User: How can a small helical protein grip a surface that mixes exposed aromatic and aliphatic side chains with acidic groups and polar loops? That is the problem on RimM, a ribosome maturation factor from Gammaproteobacteria.

Target: MDTVALGYVSGVYGVKGQVKIFSFTDPREAIFEYQPWLLGSEMKAVEVTGGRRQGKTLIASLPGVETPEQAREFLQAEIAVARAQLPEAGDDSYYWADLVGLEVLTTAGVPLGRIARMVATGANDVMVVRGEPDGRERLVPFVVGHFVTRVDLAAGVLEVEWDPED

Starting minibinder (78 residues): SQEEREITYMMRLAEALLRQIDRHIKRVEREHQAAIEAGAPEDRVEDLQHAVAMGKHVFNNRADFHQRLARRLAALQQ

Predicted starting complex, target first:
């Protein structure tokens, strides 16, 4: 089965064996839309029905897990789903046509160039960013909320947390 | 062939990307450890832990991309 990691169990919550989830999805709650979860190295299939956001934290109940001691057995367990359950890449918050041509700046204001094209890589896209003086290209991950810190279509700018020296 | 040259070029770019993500992961790992040793607030330590996990996730996705390019190149060379 071809799988995709979507998050992991990051902590134990409460006294009834709920768990904290860190999700790699955007929005983070989308992880709850995919069932079943395949947990840990053994890929144990579970159906999660009690998922919710509580502040910046995601909370879930796992079937058969009713105590903190039981929940602790799942700490750091990866959450994967079958790749077939995922929507096609490139259809989320931004059209590729709107991204091509944006100026890419680091959070320190250092220009990296402009987005020449987008490349689908399966789970997340990458931007091919072409530098102006010499046409040198580099790949920058299009991961909003992590490496991509701001997308401003009106200003024609995209900001990244990225080392310009590479 | 032209396709072979394009794949080779893209693989070289992906290798540079992987090196930068790896350096990022190592930097965040050091920040995480330093925060633990300094007794930083638990929510800061947790945020750093999540940043390490996200970096590794992004690295793995790009390593998979690189591997798919390598398999395609090998197929073209048969």
């Amino acid at each position: 089965m071809d799988t995709v990691a979507l998050g992991y169990v990051s902590g134990v919550y409460g006294v009834k064996g709920q768990v904290k989830i860190f999700s790699f999805t955007d929005p983070r709650e989308a992880i709850f839309e995919y069932q079943p979860w395949l947990l840990g190295s053994e890929m144990k299939a579970v159906e999660v029905t009690g998922g919710r956001r509580q502040g910046k934290t995601l909370i879930a109940s796992l079937p058969g897990v009713e105590t903190p001691e039981q929940a602790r057995e799942f700490l750091q367990a990866e959450i994967a789903v079958a790749r077939a359950q995922l929507p096609e890449a490139g259809d989320d918050s931004y059209y590729w046509a709107d991204l091509v041509g944006l100026e890419v700046l680091t959070t320190a204001g250092v220009p990296l160039g402009r987005i020449a094209r987008m490349v689908a890589t399966g789970a997340n896209d990458v931007m091919v960013v072409r530098g102006e003086p010499d046409g040198r290209e580099r790949l920058v991950p299009f991961v909003v909320g992590h490496f991509v810190t701001r997308v401003d279509l009106a200003a024609g700018v995209l900001e990244v947390e990225w080392d310009p020296e590479d | 062939s032209q396709e072979e040259r394009e794949i080779t070029y893209m693989m070289r770019l992906a290798e540079a990307l992987l090196r930068q993500i790896d350096r990022h992961i190592k930097r965040v790992e050091r920040e995480h450890q330093a925060a633990i040793e300094a007794g930083a607030p638990e929510d800061r330590v947790e945020d750093l832990q999540h940043a390490v996990a996200m970096g590794k996730h992004v690295f793995n996705n790009r390593a998979d991309f690189h591997q798919r390019l390598a398999r395609r190149l090998a197929a073209l060379q048969q």

Expert: It has to cover greasy patches without stranding polar groups. All structures and binding outcomes here are computed, not measured. Every swap is in the binder, and each candidate builds on the working design, the best so far.

User: In helix 1, Arg23 forms a salt bridge with target Asp166, and His24 rests on target Phe147. Evaluate p.Arg23Lys with p.His24Phe: better predicted binder, worse, or equivalent?

Expert: A worse predicted binder. Lys23 pairs with target Asp163 and Asp166, and Phe24 meets target His146 and Phe147. However, binder Gln20 loses its hydrogen bond to target Trp162, and binder Phe65 leaves target Val119, possibly offsetting the gains.

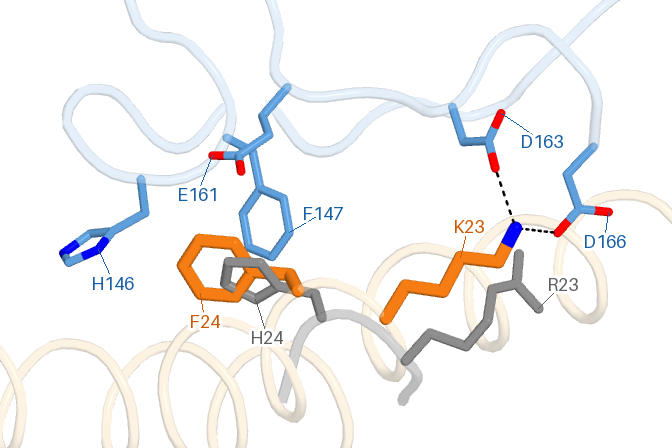
p.Arg23Lys and p.His24Phe near target Phe147, Asp163 and Asp166, with old side chains gray, new ones orange and target residues blue. Dashes in these pictures mark polar contacts in a single prediction; only those that persist from model to model count as bonds in the text.

User: Gln20 hydrogen-bonds to target Trp162, Asp163 and Asp166; His50, in helix 2, touches target Phe22. How does p.Gln20Arg with p.His50Tyr fare in the predictions?

Expert: About equally. Arg20 forms a salt bridge with target Asp166 but approaches target Arg138, so attraction and repulsion may cancel. Tyr50 lies against target Arg28.

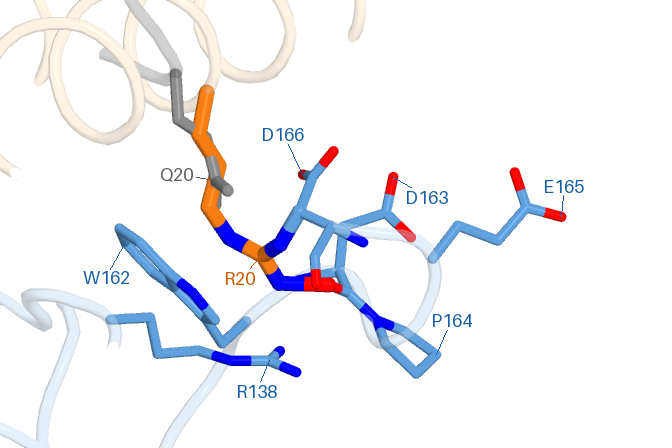
p.Gln20Arg beside target Arg138, Trp162 and Asp166.

User: Met54 sits against target Phe24 and His146, and Arg68 hydrogen-bonds to target Thr121's backbone. Would predicted binding be better or worse after p.Met54Leu and p.Arg68Tyr?

Expert: Neither; it should be similar. Leu54 keeps methionine's partners, as suits another hydrophobic residue. Tyr68 finds no lasting contact, suggesting the arginine's bond is dispensable.

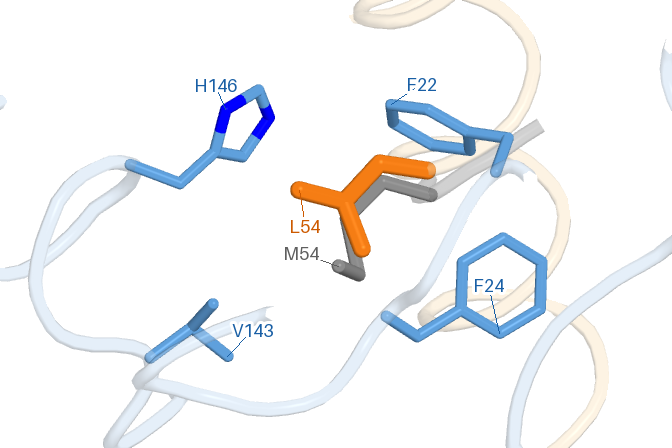
p.Met54Leu near target Phe24 and His146.

User: Glu46 has no stable partner, Ala53 touches target Tyr8, and His57 meets target Ala5 and Phe24. Do p.Glu46Asp, p.Ala53Ile and p.His57Gly weaken predicted binding?

Expert: No, it is essentially unchanged. None of the new residues holds a contact, so the old ones probably contribute little.

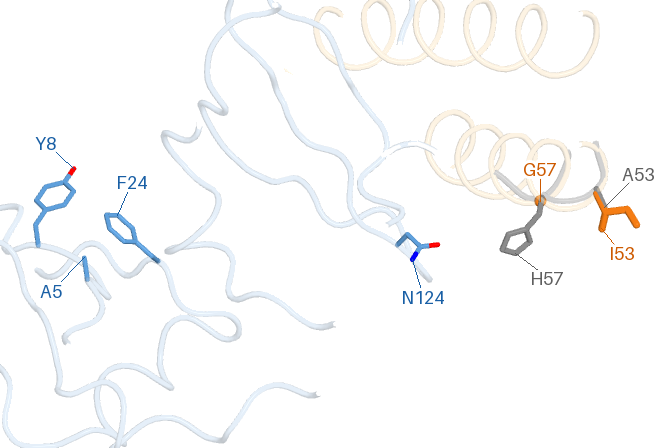
p.Ala53Ile and p.His57Gly near target Ala5, Tyr8 and Phe24.

User: Is predicted binding impaired by p.Gln20Met, p.Asp47Asn and p.Ala53Asn? Gln20 bonds around target Trp162, Asp47 has no regular partner, and Ala53 touches target Tyr8.

Expert: Yes, impaired, and the binder has no reliable placement. Methionine cannot reproduce glutamine's hydrogen bonds, but any of these swaps could be responsible.

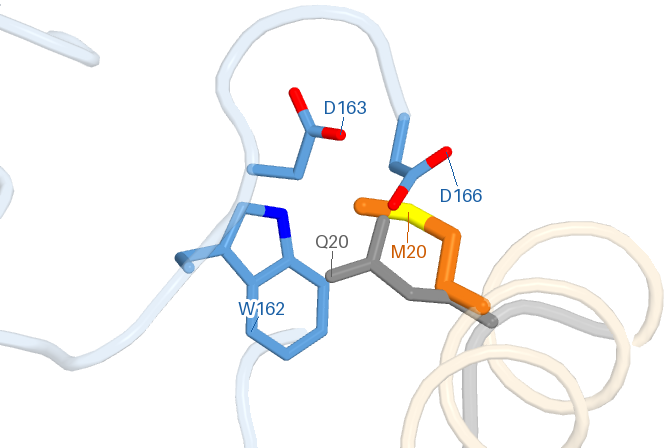
p.Gln20Met by target Trp162, Asp163 and Asp166.

User: Leu13 nestles against target Glu137 and Leu139, while Asn61 grazes target Ala123 and Asn124. Evaluate the prediction for p.Leu13Phe with p.Asn61Leu.

Expert: A far worse predicted binder, with an uncertain position on the target. The ring may be too bulky, or leucine may suit the polar loop poorly.

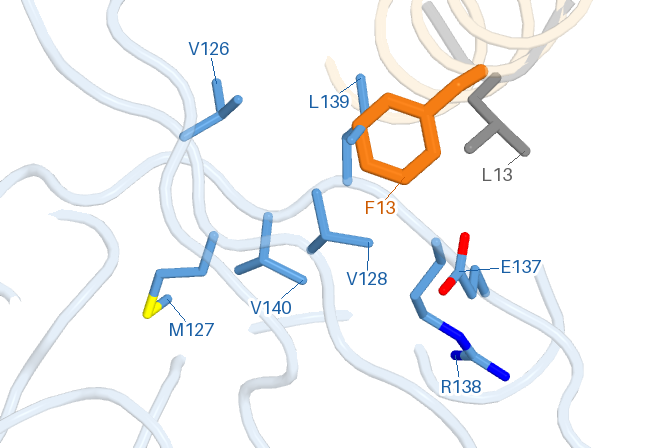
p.Leu13Phe, overlaid on the earlier design's pose, near target Glu137 and Leu139.

User: Met10 contacts target Leu139, Asp47 remains unpaired, and His50 touches target Phe22. How do p.Met10Leu, p.Asp47Glu and p.His50Glu fare?

Expert: Worse, in the prediction. Leu10 only brushes target Leu139, Glu47 stays unpaired, and Glu50 still meets target Phe22. Losing methionine's reach could matter, as could placing a charge against a ring.

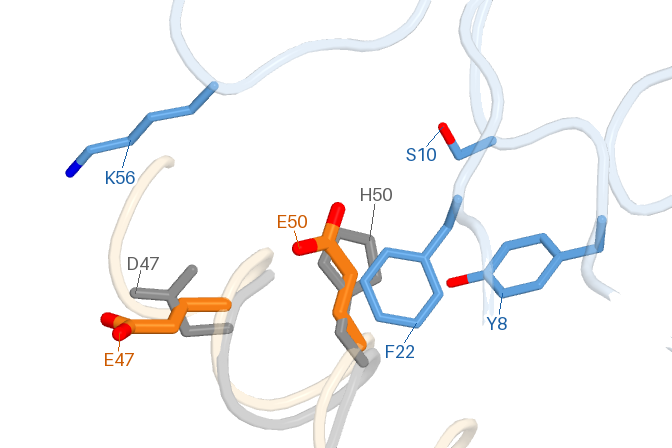
p.His50Glu and p.Asp47Glu near target Phe22 and Lys56.

User: His24 and His50 lie on target Phe147 and Phe22, respectively. Would the binder be expected to bind better or worse after p.His24Asp and p.His50Asp?

Expert: Worse, apparently, and no dependable pose emerges. Short carboxylates probably cover those rings poorly, and target acids near binder position 24 could repel aspartate.

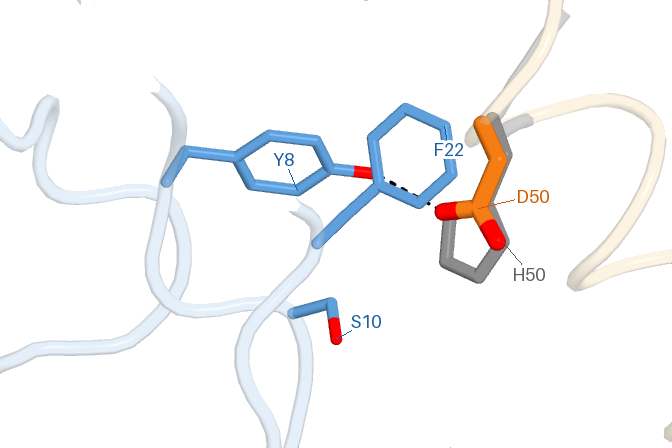
p.His50Asp near target Tyr8, Ser10 and Phe22.

User: Starting again from Gln20's bonds around target Trp162 and His24's contact with target Phe147, do p.Gln20His and p.His24Arg make a weaker predicted binder?

Expert: No, a stronger one, which becomes the working design. His20 lies against target Trp162 and Asp163 without glutamine's hydrogen bonds. Arg24 retains target Phe147 and reaches target Glu161, adding a salt bridge and a backbone hydrogen bond. Its long stem and charged tip plausibly suit this aromatic, acidic edge.

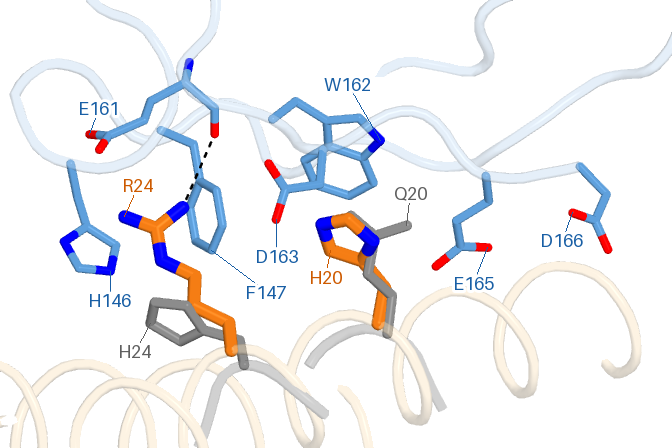
p.Gln20His and p.His24Arg beside target Phe147, Glu161 and Trp162.

User: Ala14 scarcely reaches target Leu139, and Ala53 touches target Tyr8. Is modelled binding impaired by p.Ala14Leu with p.Ala53Asp?

Expert: Not at all; it's enhanced, and both swaps carry forward. Leu14 settles onto target Leu139, while Asp53 hydrogen-bonds to target Tyr8 and contacts target Phe22. Either the fuller hydrophobic packing or the new bond could explain it.

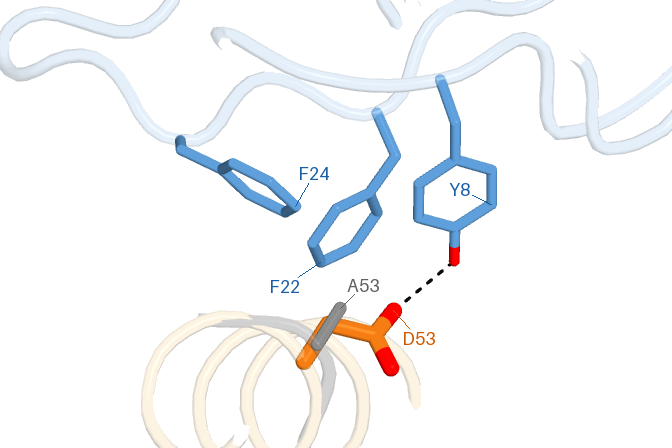
p.Ala53Asp near target Tyr8, Phe22 and Phe24.

User: Asp47 now forms a salt bridge with target Lys56, and Met54 covers target Phe24 and His146. Evaluate p.Asp47Gln with p.Met54Gly.

Expert: A worse predicted binder. Gln47 loses the pairing, and Gly54 only skims target Phe22 and His146. Both losses may count, and glycine can also destabilize helices.

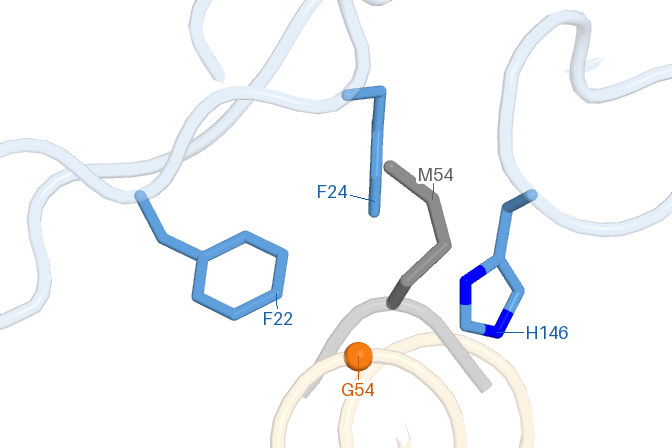
p.Met54Gly near target Phe22, Phe24 and His146.

User: Leu17 contacts target Leu139, Pro141 and Trp162; Val58 meets target Pro141 and Phe147; Arg27 has no consistent partner. How do p.Leu17Val, p.Arg27Leu and p.Val58Asn fare?

Expert: Far worse, by prediction, with no trustworthy binding arrangement. Shortening one residue and making another polar probably undermines the central hydrophobic patch, though no swap is isolated.

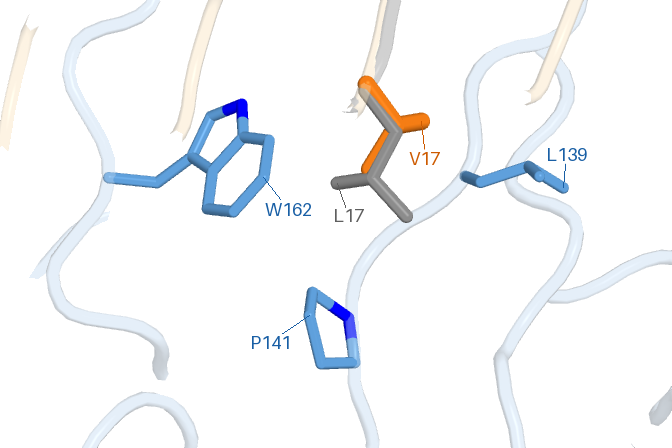
p.Leu17Val, superimposed on the earlier design's pose, near target Leu139, Pro141 and Trp162.

User: Ile21 grazes target Pro141, and Asn61 brushes target Thr121, Ala123 and Asn124. Would predicted binding be better or worse after p.Ile21Met and p.Asn61Asp?

Expert: Better, and both join the working design. Flexible Met21 reaches target Phe147 and Trp162, and Asp61 hydrogen-bonds to target Ala123's backbone. Carboxylates accept bonds readily from exposed loop amides, so both may contribute.

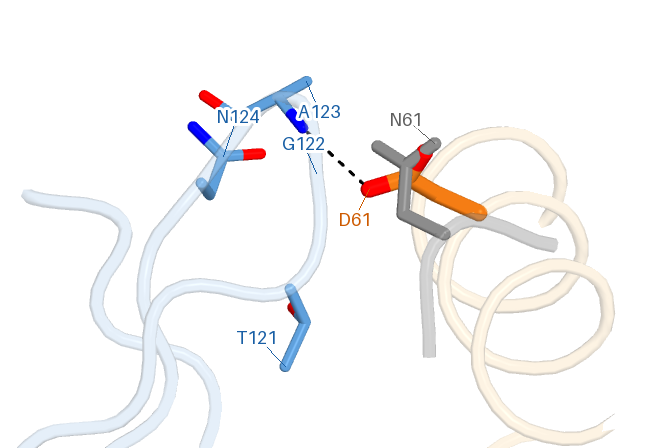
p.Asn61Asp beside target Thr121, Ala123 and Asn124.

User: His50 touches target Phe22, and His57 touches target Phe24. Do p.His50Glu and p.His57Phe weaken modelled binding?

Expert: No, it stays about level, so neither is kept. Glu50 adds a salt bridge with target Arg28, and Phe57 spans target Ala5, Phe24 and Ala123, while binder Arg62 stops packing against target Asn124. The added contacts bring no clear net benefit.

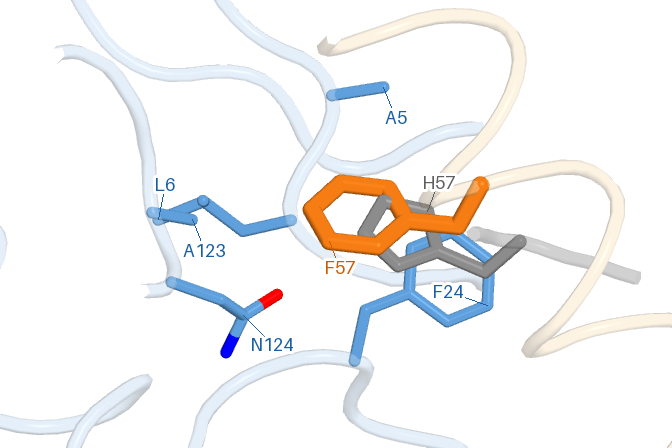
p.His57Phe near target Ala5, Phe24 and Ala123.

User: His32 has no settled contact, His57 touches target Phe24, and Arg62 hydrogen-bonds to target Thr121, Asn124 and Asp125 while touching target Val126. Is predicted binding impaired by p.His32Lys, p.His57Phe and p.Arg62Val?

Expert: No, it's enhanced, and all three carry forward. Phe57 again spans target Ala5, Phe24 and Ala123, while Lys32 and Val62 have no persistent partners. Binder Asp61 gains a hydrogen bond to target Thr121, perhaps because removing arginine frees the loop for it. Binder Met10 and Met21 lose their packing against target Leu139 and Trp162, respectively.

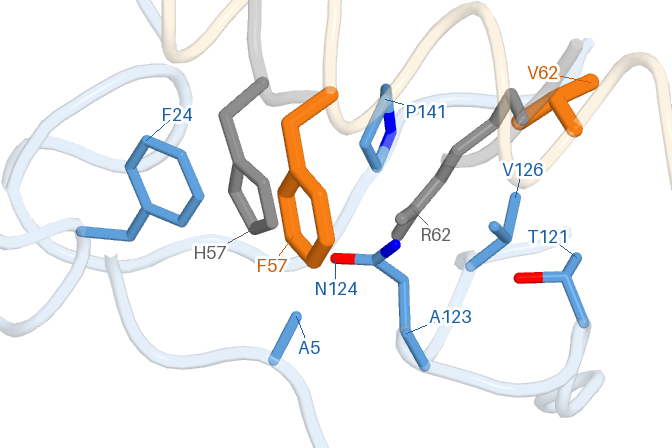
p.His57Phe and p.Arg62Val near target Phe24, Thr121 and Asn124.

User: Met10 skims target Arg117, Val119 and Leu139; Leu14 contacts target Leu139; Asp61 bonds to target Thr121, Ala123 and Asn124. Evaluate p.Met10Ile, p.Leu14Val and p.Asp61Ala.

Expert: A worse predicted binder. Ile10 just grazes target Arg117, and Val14 keeps target Leu139. Ala61 forfeits the loop hydrogen bonds, the likeliest cause.

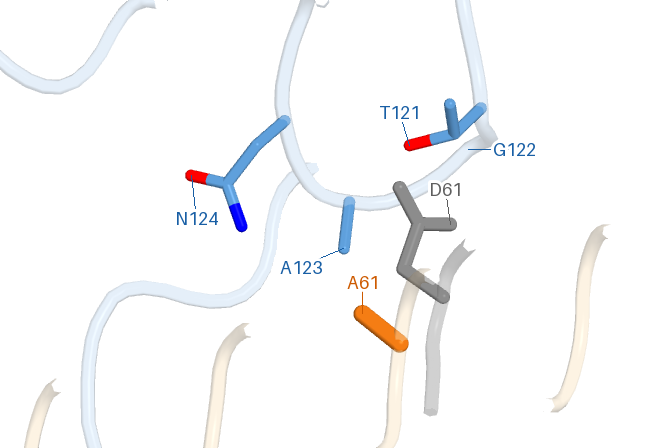
p.Asp61Ala beside target Thr121, Ala123 and Asn124.

User: Leu13 lies against target Glu137 and Leu139, and Gln49 has no stable contact. How does p.Leu13Trp with p.Gln49Phe fare?

Expert: Far worse, according to the prediction. Trp13 keeps the same partners and Phe49 brushes target Phe22, so the contacts don't explain it. Both aromatic swaps at binder position 13 accompany large drops, hinting at crowding, but neither comes alone.

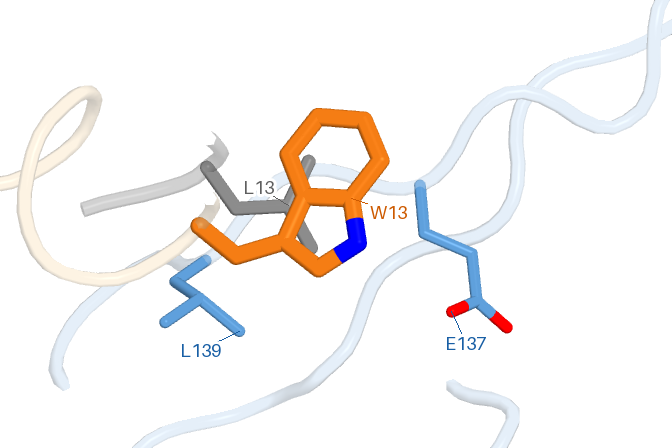
p.Leu13Trp against target Glu137 and Leu139.

User: Leu14 contacts target Leu139, Asp53 bonds to target Tyr8, and Met54 covers target Phe24 and His146. Would predicted binding be better or worse after p.Leu14Val, p.Asp53Phe and p.Met54Thr?

Expert: Neither; it should be similar, so the working design stands. Val14 retains target Leu139, Thr54 keeps only target His146, and Phe53 has no firm contact. Binder Met10 regains target Leu139 and binder Arg24 bonds to target His146, possibly compensating.

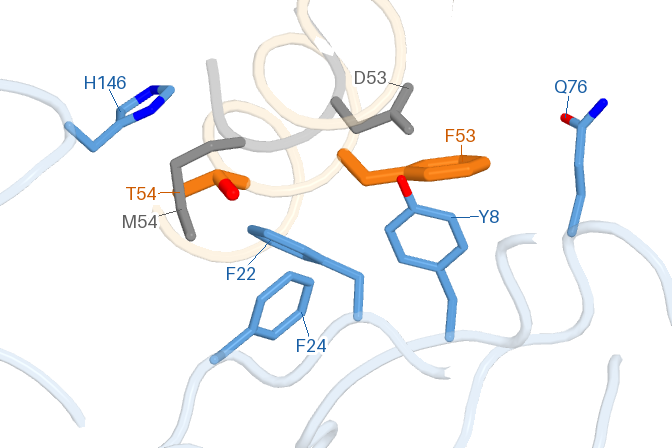
p.Met54Thr and p.Asp53Phe near target Tyr8, Phe24 and His146.

User: Which design comes out best, and what does this target want?

Expert: The design carrying p.Ala14Leu, p.Gln20His, p.Ile21Met, p.His24Arg, p.His32Lys, p.Ala53Asp, p.His57Phe, p.Asn61Asp and p.Arg62Val has a confident modelled interface and is predicted to bind far better than the start.

Its sequence: SQEEREITYMMRLLEALLRHMDRRIKRVEREKQAAIEAGAPEDRVEDLQHAVDMGKFVFNDVADFHQRLARRLAALQQ

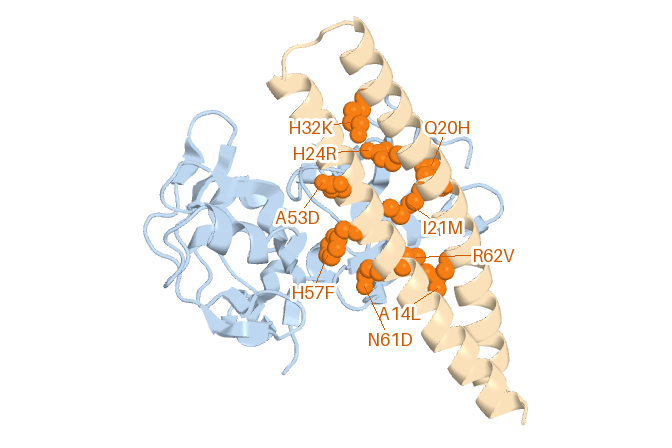
The final complex, with the target pale blue, the binder pale orange and side chains differing from the start as orange spheres.

The predictions favor a hydrophobic center, with binder Leu13, Leu14, Leu17, Met21 and Val58 covering target Leu139, Pro141, Phe147 and Trp162. Alongside it, they favor binder His20 against target Trp162, Arg24 reaching target Glu161, and Asp61 bonding to the target's Thr121–Asn124 loop. Binder Met54 and Phe57 cover target Phe24, though these positions and binder position 53 appear more forgiving.

Since swaps come in groups, the warnings are tentative. The predictions disfavor aromatic bulk at binder position 13, a smaller residue at 17 combined with a polar one at 58, aspartates at 24 and 50, glycine at 54, and side chains at 61 that cannot hydrogen-bond.